# A minibinder against the chemoreceptor deamidase CheD

The starting design is a 76-residue minibinder that lays four strands across a loop-rich surface of its target, the probable bacterial chemoreceptor glutamine deamidase CheD.

Target sequence: MSDLILGIGEYGVSKTPGSMVKTYALGSCVAVTMYEPNLKIAGMVHVALPESKLNTAKGEQCPGYFADLGVPLLFKEMVRLGCHARGRGLVVKMLGGAAVMAGNDTFNIGKRNILAVKKILWKLGMGPVAEDVGANYSRTVSLHVDTGLVNVSCPGRGQWQI

Starting design: RFDLEDEGQQEFLLDVDGRKFYAIVDSRAAFLIAKNKKGEAKSVDVSKELSRVFDSREAAREWAEEEAERVKDLIN

Folding the sequences together gives this model.
Amino acid sequence: MSDLILGIGEYGVSKTPGSMVKTYALGSCVAVTMYEPNLKIAGMVHVALPESKLNTAKGEQCPGYFADLGVPLLFKEMVRLGCHARGRGLVVKMLGGAAVMAGNDTFNIGKRNILAVKKILWKLGMGPVAEDVGANYSRTVSLHVDTGLVNVSCPGRGQWQI
Amino acid sequence: RFDLEDEGQQEFLLDVDGRKFYAIVDSRAAFLIAKNKKGEAKSVDVSKELSRVFDSREAAREWAEEEAERVKDLIN
């Protein structure tokens, strides 16, 4: 009921007890989750493209589309809500970045997104404590506000947690 | 029926008049990516033209091809 559902290029944070932050069917896009376990603050960004220079106007309108803008903005929102200014204690995970196209895909959007997210996290002094990235399947991702557990589901593969 | 709200994010590798495009589409947004003449990847936001529901996944792919044809000269 009070779940936060994020589409392409959206980011947000929830503190609502009993709720989830969720995004559907990541293909080449990457979700970055940030969780503060003491304050139970849960955040996610659904990144579609690695660098805002690919579309500068869109980056100004919807910075969550791009790893280099969306990840820092999600972190800033976490800090605004009480998380440590350098991210100490934040549990960071990343999911997605699949190569979902059959055939000769020379764009490599999934791999580029994975690398861009890792680069920007490293610049922020952070790294994922868990990741479920790459491969060739889609991922639906739920971050539970009460626990920080990330549930991943894929049709035909079932569900698992990280 | 192929409702993007139910089906989730779709991605297509397109070939329009010999030019490759990569499409990323969900119920709320659509992007087309192509390489410009310098080989640099650029994107075009085609979300304003997006239909949420299609007759099939192939119809959604055909829509993306039509959008790529419409905007191909904007990516140079």

Binder strand 1 reaches target S28 and, together with strand 2, meets target M101 and F107. Strand 3 covers target L49 and Y65, while strand 4 runs beside target L54. All structures and effects described here come from calculation, not from experiment.

Each variant is built on the best design so far and compared with it. Substitutions are always in the binder.

## Around the binding face

Q: What does F21L do in strand 2?

A: Predicted affinity is about the same. Phenylalanine and leucine both only graze target F107, so there seems little to lose.

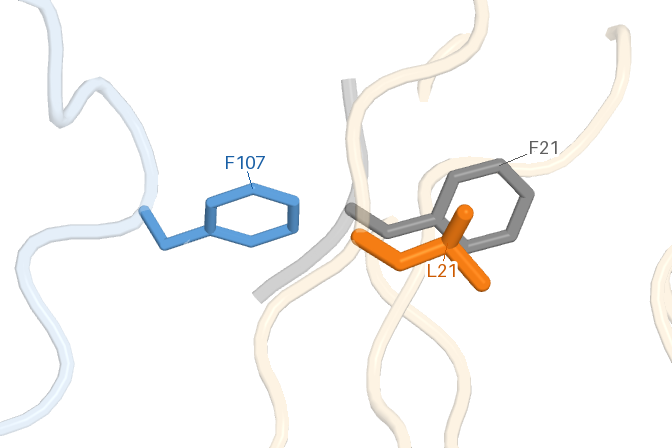
F21L beside target F107, with the old side chain in gray, the new one in orange and target residues in blue. These views use one predicted model apiece and draw its polar contacts as dashes; only those that persist from model to model count as bonds in the text.

Q: How does Q9N fare in the loop before strand 1?

A: It is predicted to be harmless. The shorter amide keeps the contact with target I8 and the hydrogen bond to target H46. It leaves target C29 for A25, where it also bonds to the backbone.

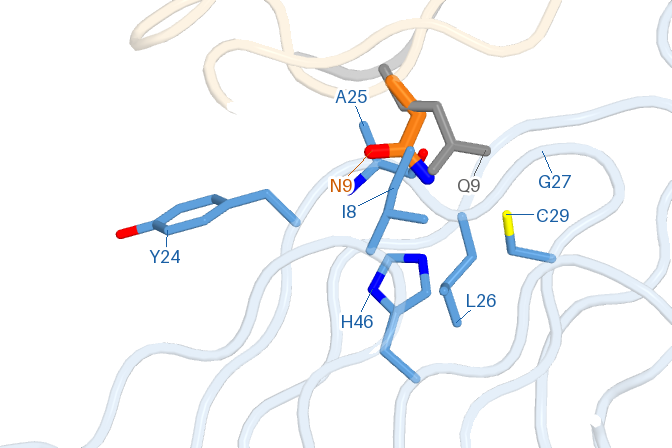
Q9N near target I8, A25, C29 and H46.

Q: What happens with D45T in strand 4?

A: The calculation is indifferent. Aspartate forms a salt bridge with target K58, whereas threonine makes no lasting contact, suggesting that this charge pair adds little.

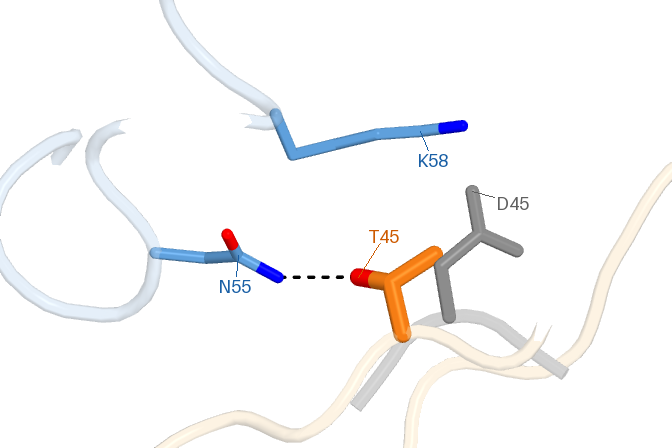
D45T with target N55 and K58.

## Strand 1 and its surroundings

Q: What is the effect of L13F in strand 1?

A: Predicted affinity decreases. Leucine nestles against target M101, D105 and F107, but with phenylalanine the binder cannot be placed reliably. The rigid ring may fit this space poorly.

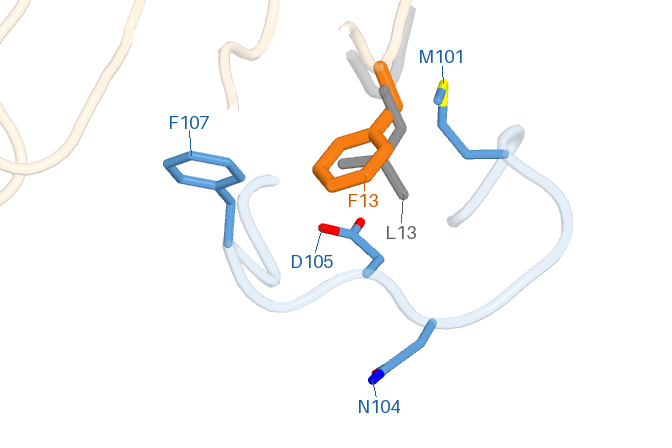
L13F among target M101, D105 and F107.

Q: What about E11K on the same strand?

A: It is disfavored by the calculation. Glutamate lies against target G27, S28 and V100, hydrogen bonding to both the side chain and backbone of that serine. Lysine cannot accept hydrogen bonds, which may explain why its modelled complex is uncertain.

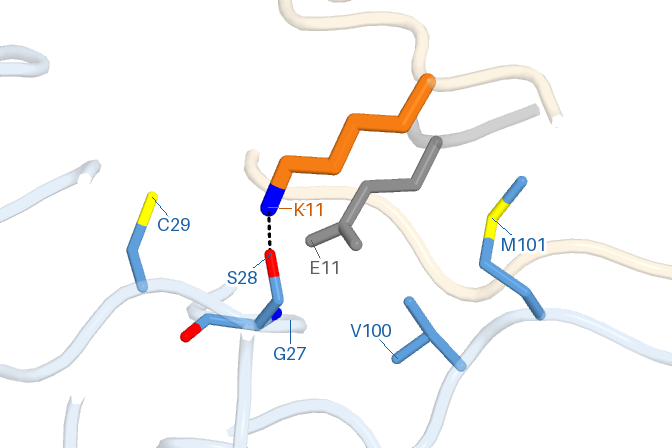
E11K near target G27, S28 and V100.

Q: How does D26I+S43W, on strands 2 and 4, compare?

A: The pair is predicted to be harmful. Binder D26 and S43 hydrogen bond to the target backbone at I8 and L54, respectively. The variant yields no dependable structure, and neither substitution can be blamed alone.

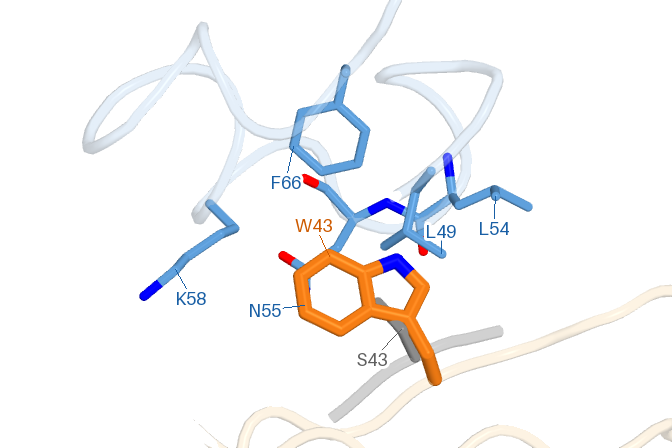
S43W among target L49, L54, N55 and K58.

Q: What does K20Y do in strand 2?

A: Predicted affinity holds steady. Tyrosine keeps lysine's contact with target F107 and adds a hydrogen bond to target N104, which binder L13 now touches too. These additions bring no evident gain.

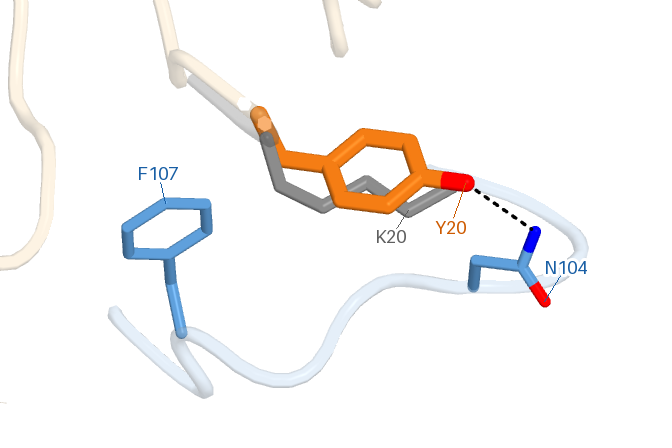
K20Y with target N104 and F107.

Q: And L13Y+K20Q?

A: The calculation disfavors it. Both original residues rest on target F107, and the variant has no trustworthy placement. The result echoes L13F, hinting at trouble with a ring at position 13, though K20Q may contribute.

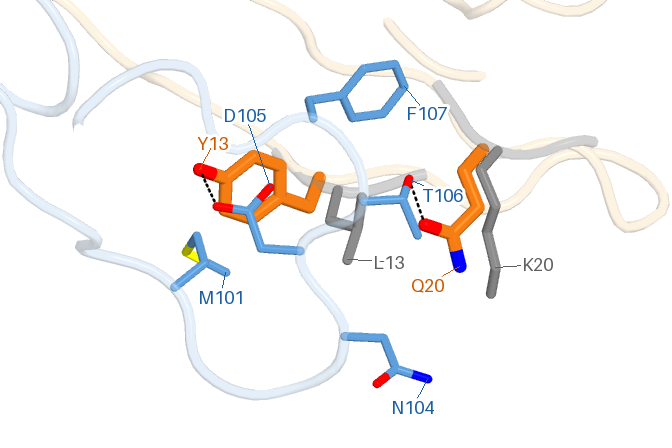
L13Y+K20Q near target M101, D105 and F107.

Q: What follows from E11Y+F12V in strand 1?

A: Predicted affinity decreases, and the binding geometry becomes uncertain. Binder F12 only brushes target M101, so losing the glutamate's bonds to target S28 is the likelier cause, although the two effects are not separated.

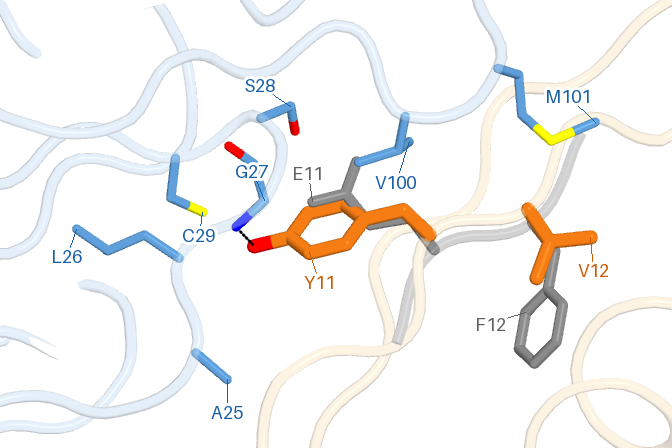
E11Y+F12V near target S28, V100 and M101.

Q: How does F21Y fare in strand 2?

A: It is predicted to be harmless. Like phenylalanine and leucine, tyrosine hardly reaches target F107.

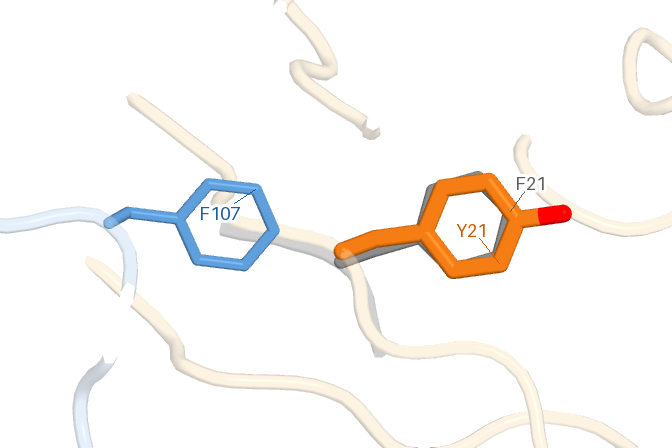
F21Y beside target F107.

Q: What does Q9V do in the loop?

A: Predicted affinity scarcely moves. Valine retains the contact with target I8 but loses those with target C29 and H46, so glutamine's hydrogen bond appears dispensable. The starting design remains the best so far.

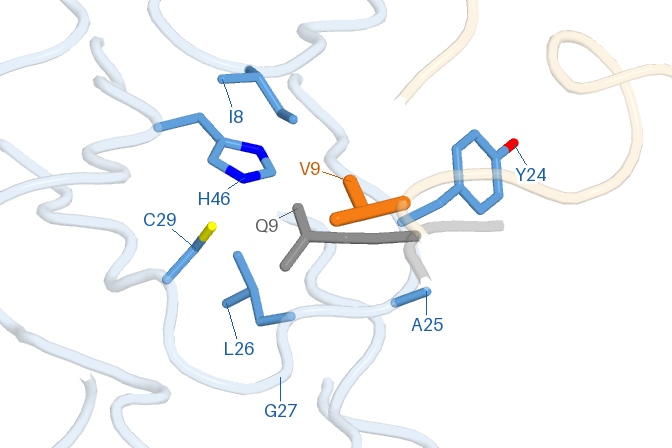
Q9V near target I8, C29 and H46.

## Around target L54 and F107

Q: What is the effect of A41L+K42I in strand 4?

A: Predicted affinity increases greatly, and both substitutions are carried forward. Alanine only skims target L54 and R112, whereas leucine presses against target F107 and R112, plausibly burying more nonpolar surface. Binder K35 also gains contact with target F107. Position 42 makes little contact before or after, but this variant cannot divide the credit.

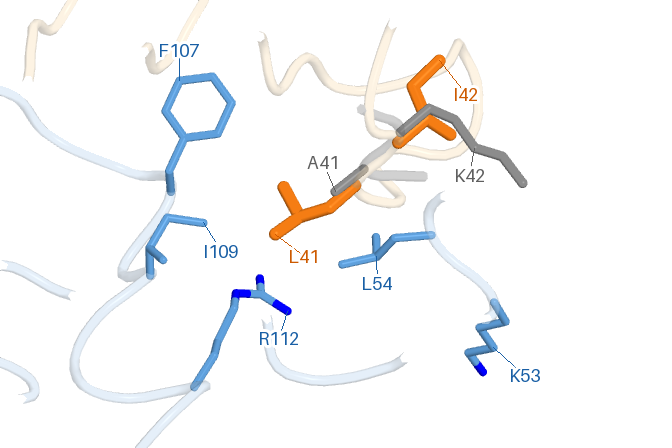
A41L+K42I with target K53, L54, F107 and R112.

Q: How does L13E fare on this background?

A: It is predicted to be harmful. Glutamate makes only glancing contact with the loop that leucine lies against. Binder Y22 loses target D105, and binder K35 loses a hydrogen bond to target T106. A negative charge probably suits neither the nonpolar patch nor the nearby aspartate.

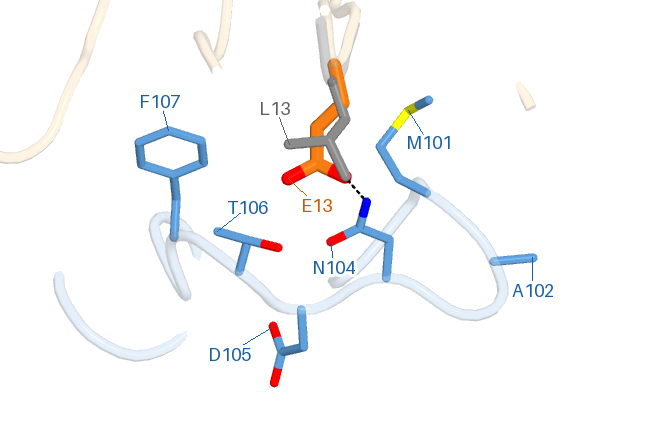
L13E among target M101, D105, T106 and F107.

Q: What does S43A do in strand 4?

A: The calculation favors it, and it joins the best design so far. The binder backbone keeps its hydrogen bonds to target L54 and N55, while alanine adds packing against that leucine. A methyl group seems to suit this spot better than serine's polar side chain, although binder Q9 loses touch with target I8.

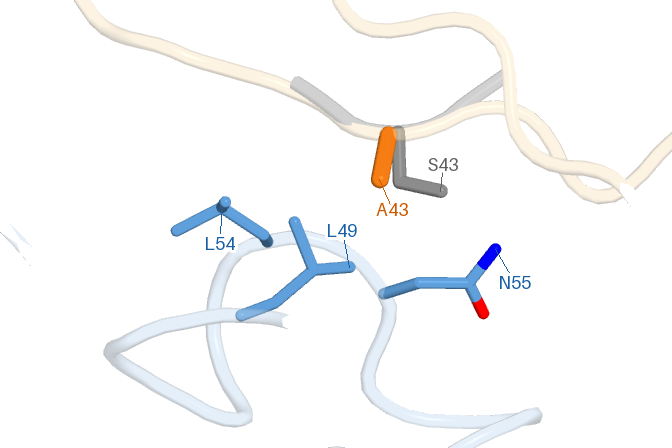
S43A with target L49, L54 and N55.

Q: What about Q9I+A43W?

A: Predicted affinity decreases. Isoleucine trades target C29 and H46 for I8 and A25. Tryptophan reaches target L49, N55, K58, Y65 and F66, but position 43 loses its backbone hydrogen bonds. Binder A29 also loses target Y65, and binder F31 and D45 stop resting against target K58. Since position 9 tolerates other changes, crowding by tryptophan is the likelier cause.

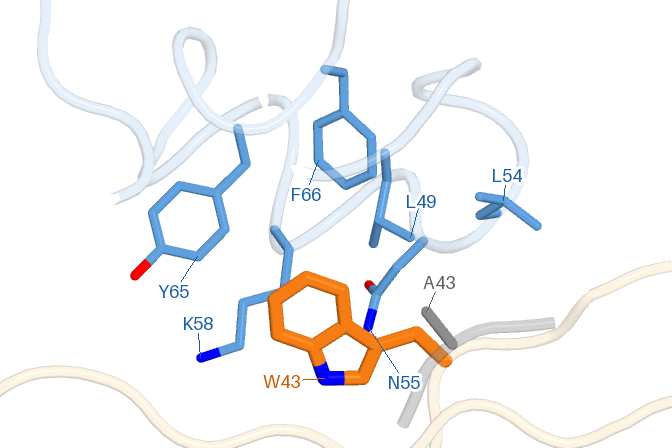
A43W among target L49, L54, K58, Y65 and F66.

Q: What happens with I42K, which restores the original residue?

A: Predicted affinity increases sharply, and lysine is kept. Where isoleucine only grazes target L54, lysine lies against it and hydrogen bonds to the backbone of target K53, a good use of a long chain with a polar tip. This points to A41L as the source of the earlier pair's gain.

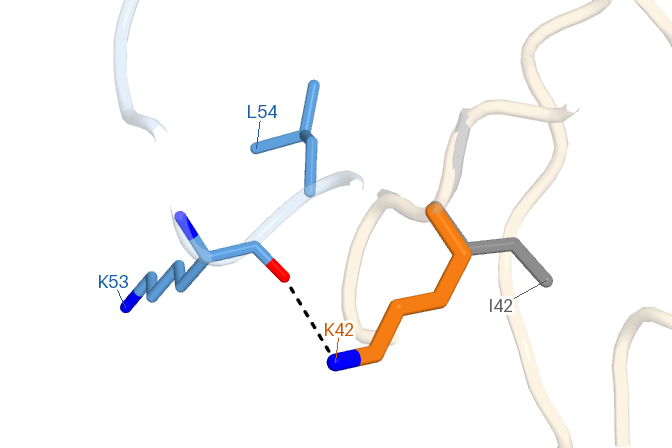
I42K with target K53 and L54.

## Across strands 2 to 4

Q: How does K20M+D26L in strand 2 compare?

A: It is disfavored by the calculation. The two positions still touch target F107 and I8, respectively, but contacts shift elsewhere. Binder R28 loses its salt bridge to target E10, binder A29 moves from target Y65 to I8, and binder Q9 bonds to target G27 and S28 instead of H46. This rearrangement may account for the cost.

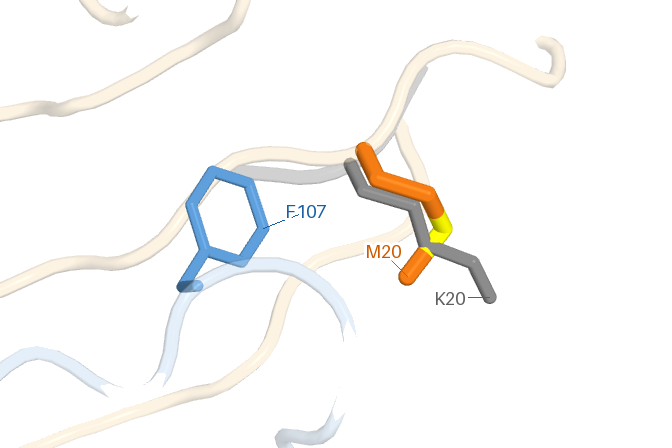
K20M beside target F107.

Q: What does A43I do in strand 4?

A: Predicted affinity decreases steeply. Isoleucine touches target L49 and L54 but loses the backbone hydrogen bond to the latter. Binder L41 and K42 also come away from target L54, and the bond to target K53 breaks. The branched side chain probably props the strand away, outweighing contacts gained elsewhere.

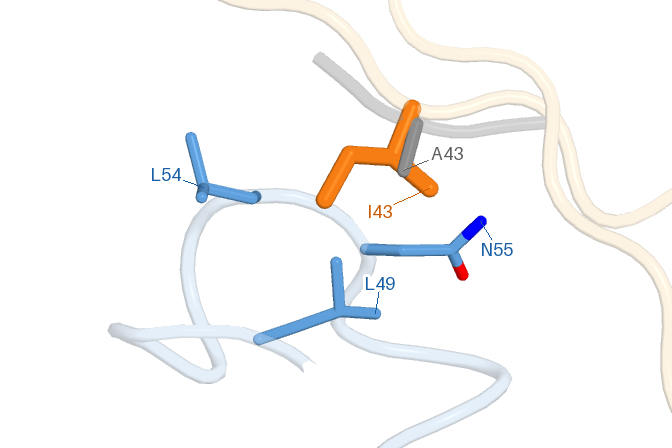
A43I with target L49, L54 and N55.

Q: What follows from K20R+F31Y, on strands 2 and 3?

A: The pair is predicted to be harmful. Arginine stays on target F107 and bonds to the backbone of target N104. Tyrosine stays on target K58 and Y65, bonding to the lysine, but gives up target L49. The new polar contacts may not repay that lost packing, though neither substitution is tested alone.

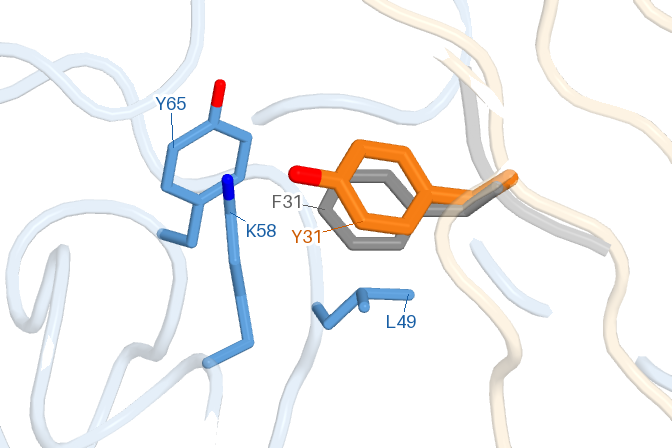
F31Y with target L49, K58 and Y65.

## The interface as a whole

The overall best design carries A41L+S43A, and its predicted affinity is far higher than that of the start.

Final design: RFDLEDEGQQEFLLDVDGRKFYAIVDSRAAFLIAKNKKGELKAVDVSKELSRVFDSREAAREWAEEEAERVKDLIN

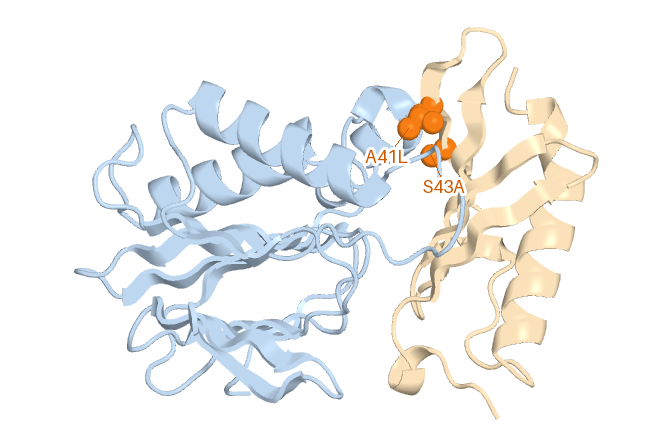
The final complex, with the target in pale blue, the binder in pale orange and side chains that differ from the start as orange spheres.

The predictions favor a binder whose strand 4 lies close against target L54. That means leucine at 41 to reach target F107 and R112, lysine at 42 to bond to the target backbone, and a small alanine at 43 that leaves the backbone hydrogen bonds intact. On strand 1, they favor glutamate at 11 to bond with target S28 and leucine at 13 against the target F107 loop.

Binder Y22, F31 and I33 supply further nonpolar packing around target F107, L49 and Y65, though none is varied alone. Binder positions 9, 20, 21 and 45 tolerate the single substitutions tried. The calculations argue against a ring or negative charge at 13, lysine at 11, and bulky or branched side chains at 43.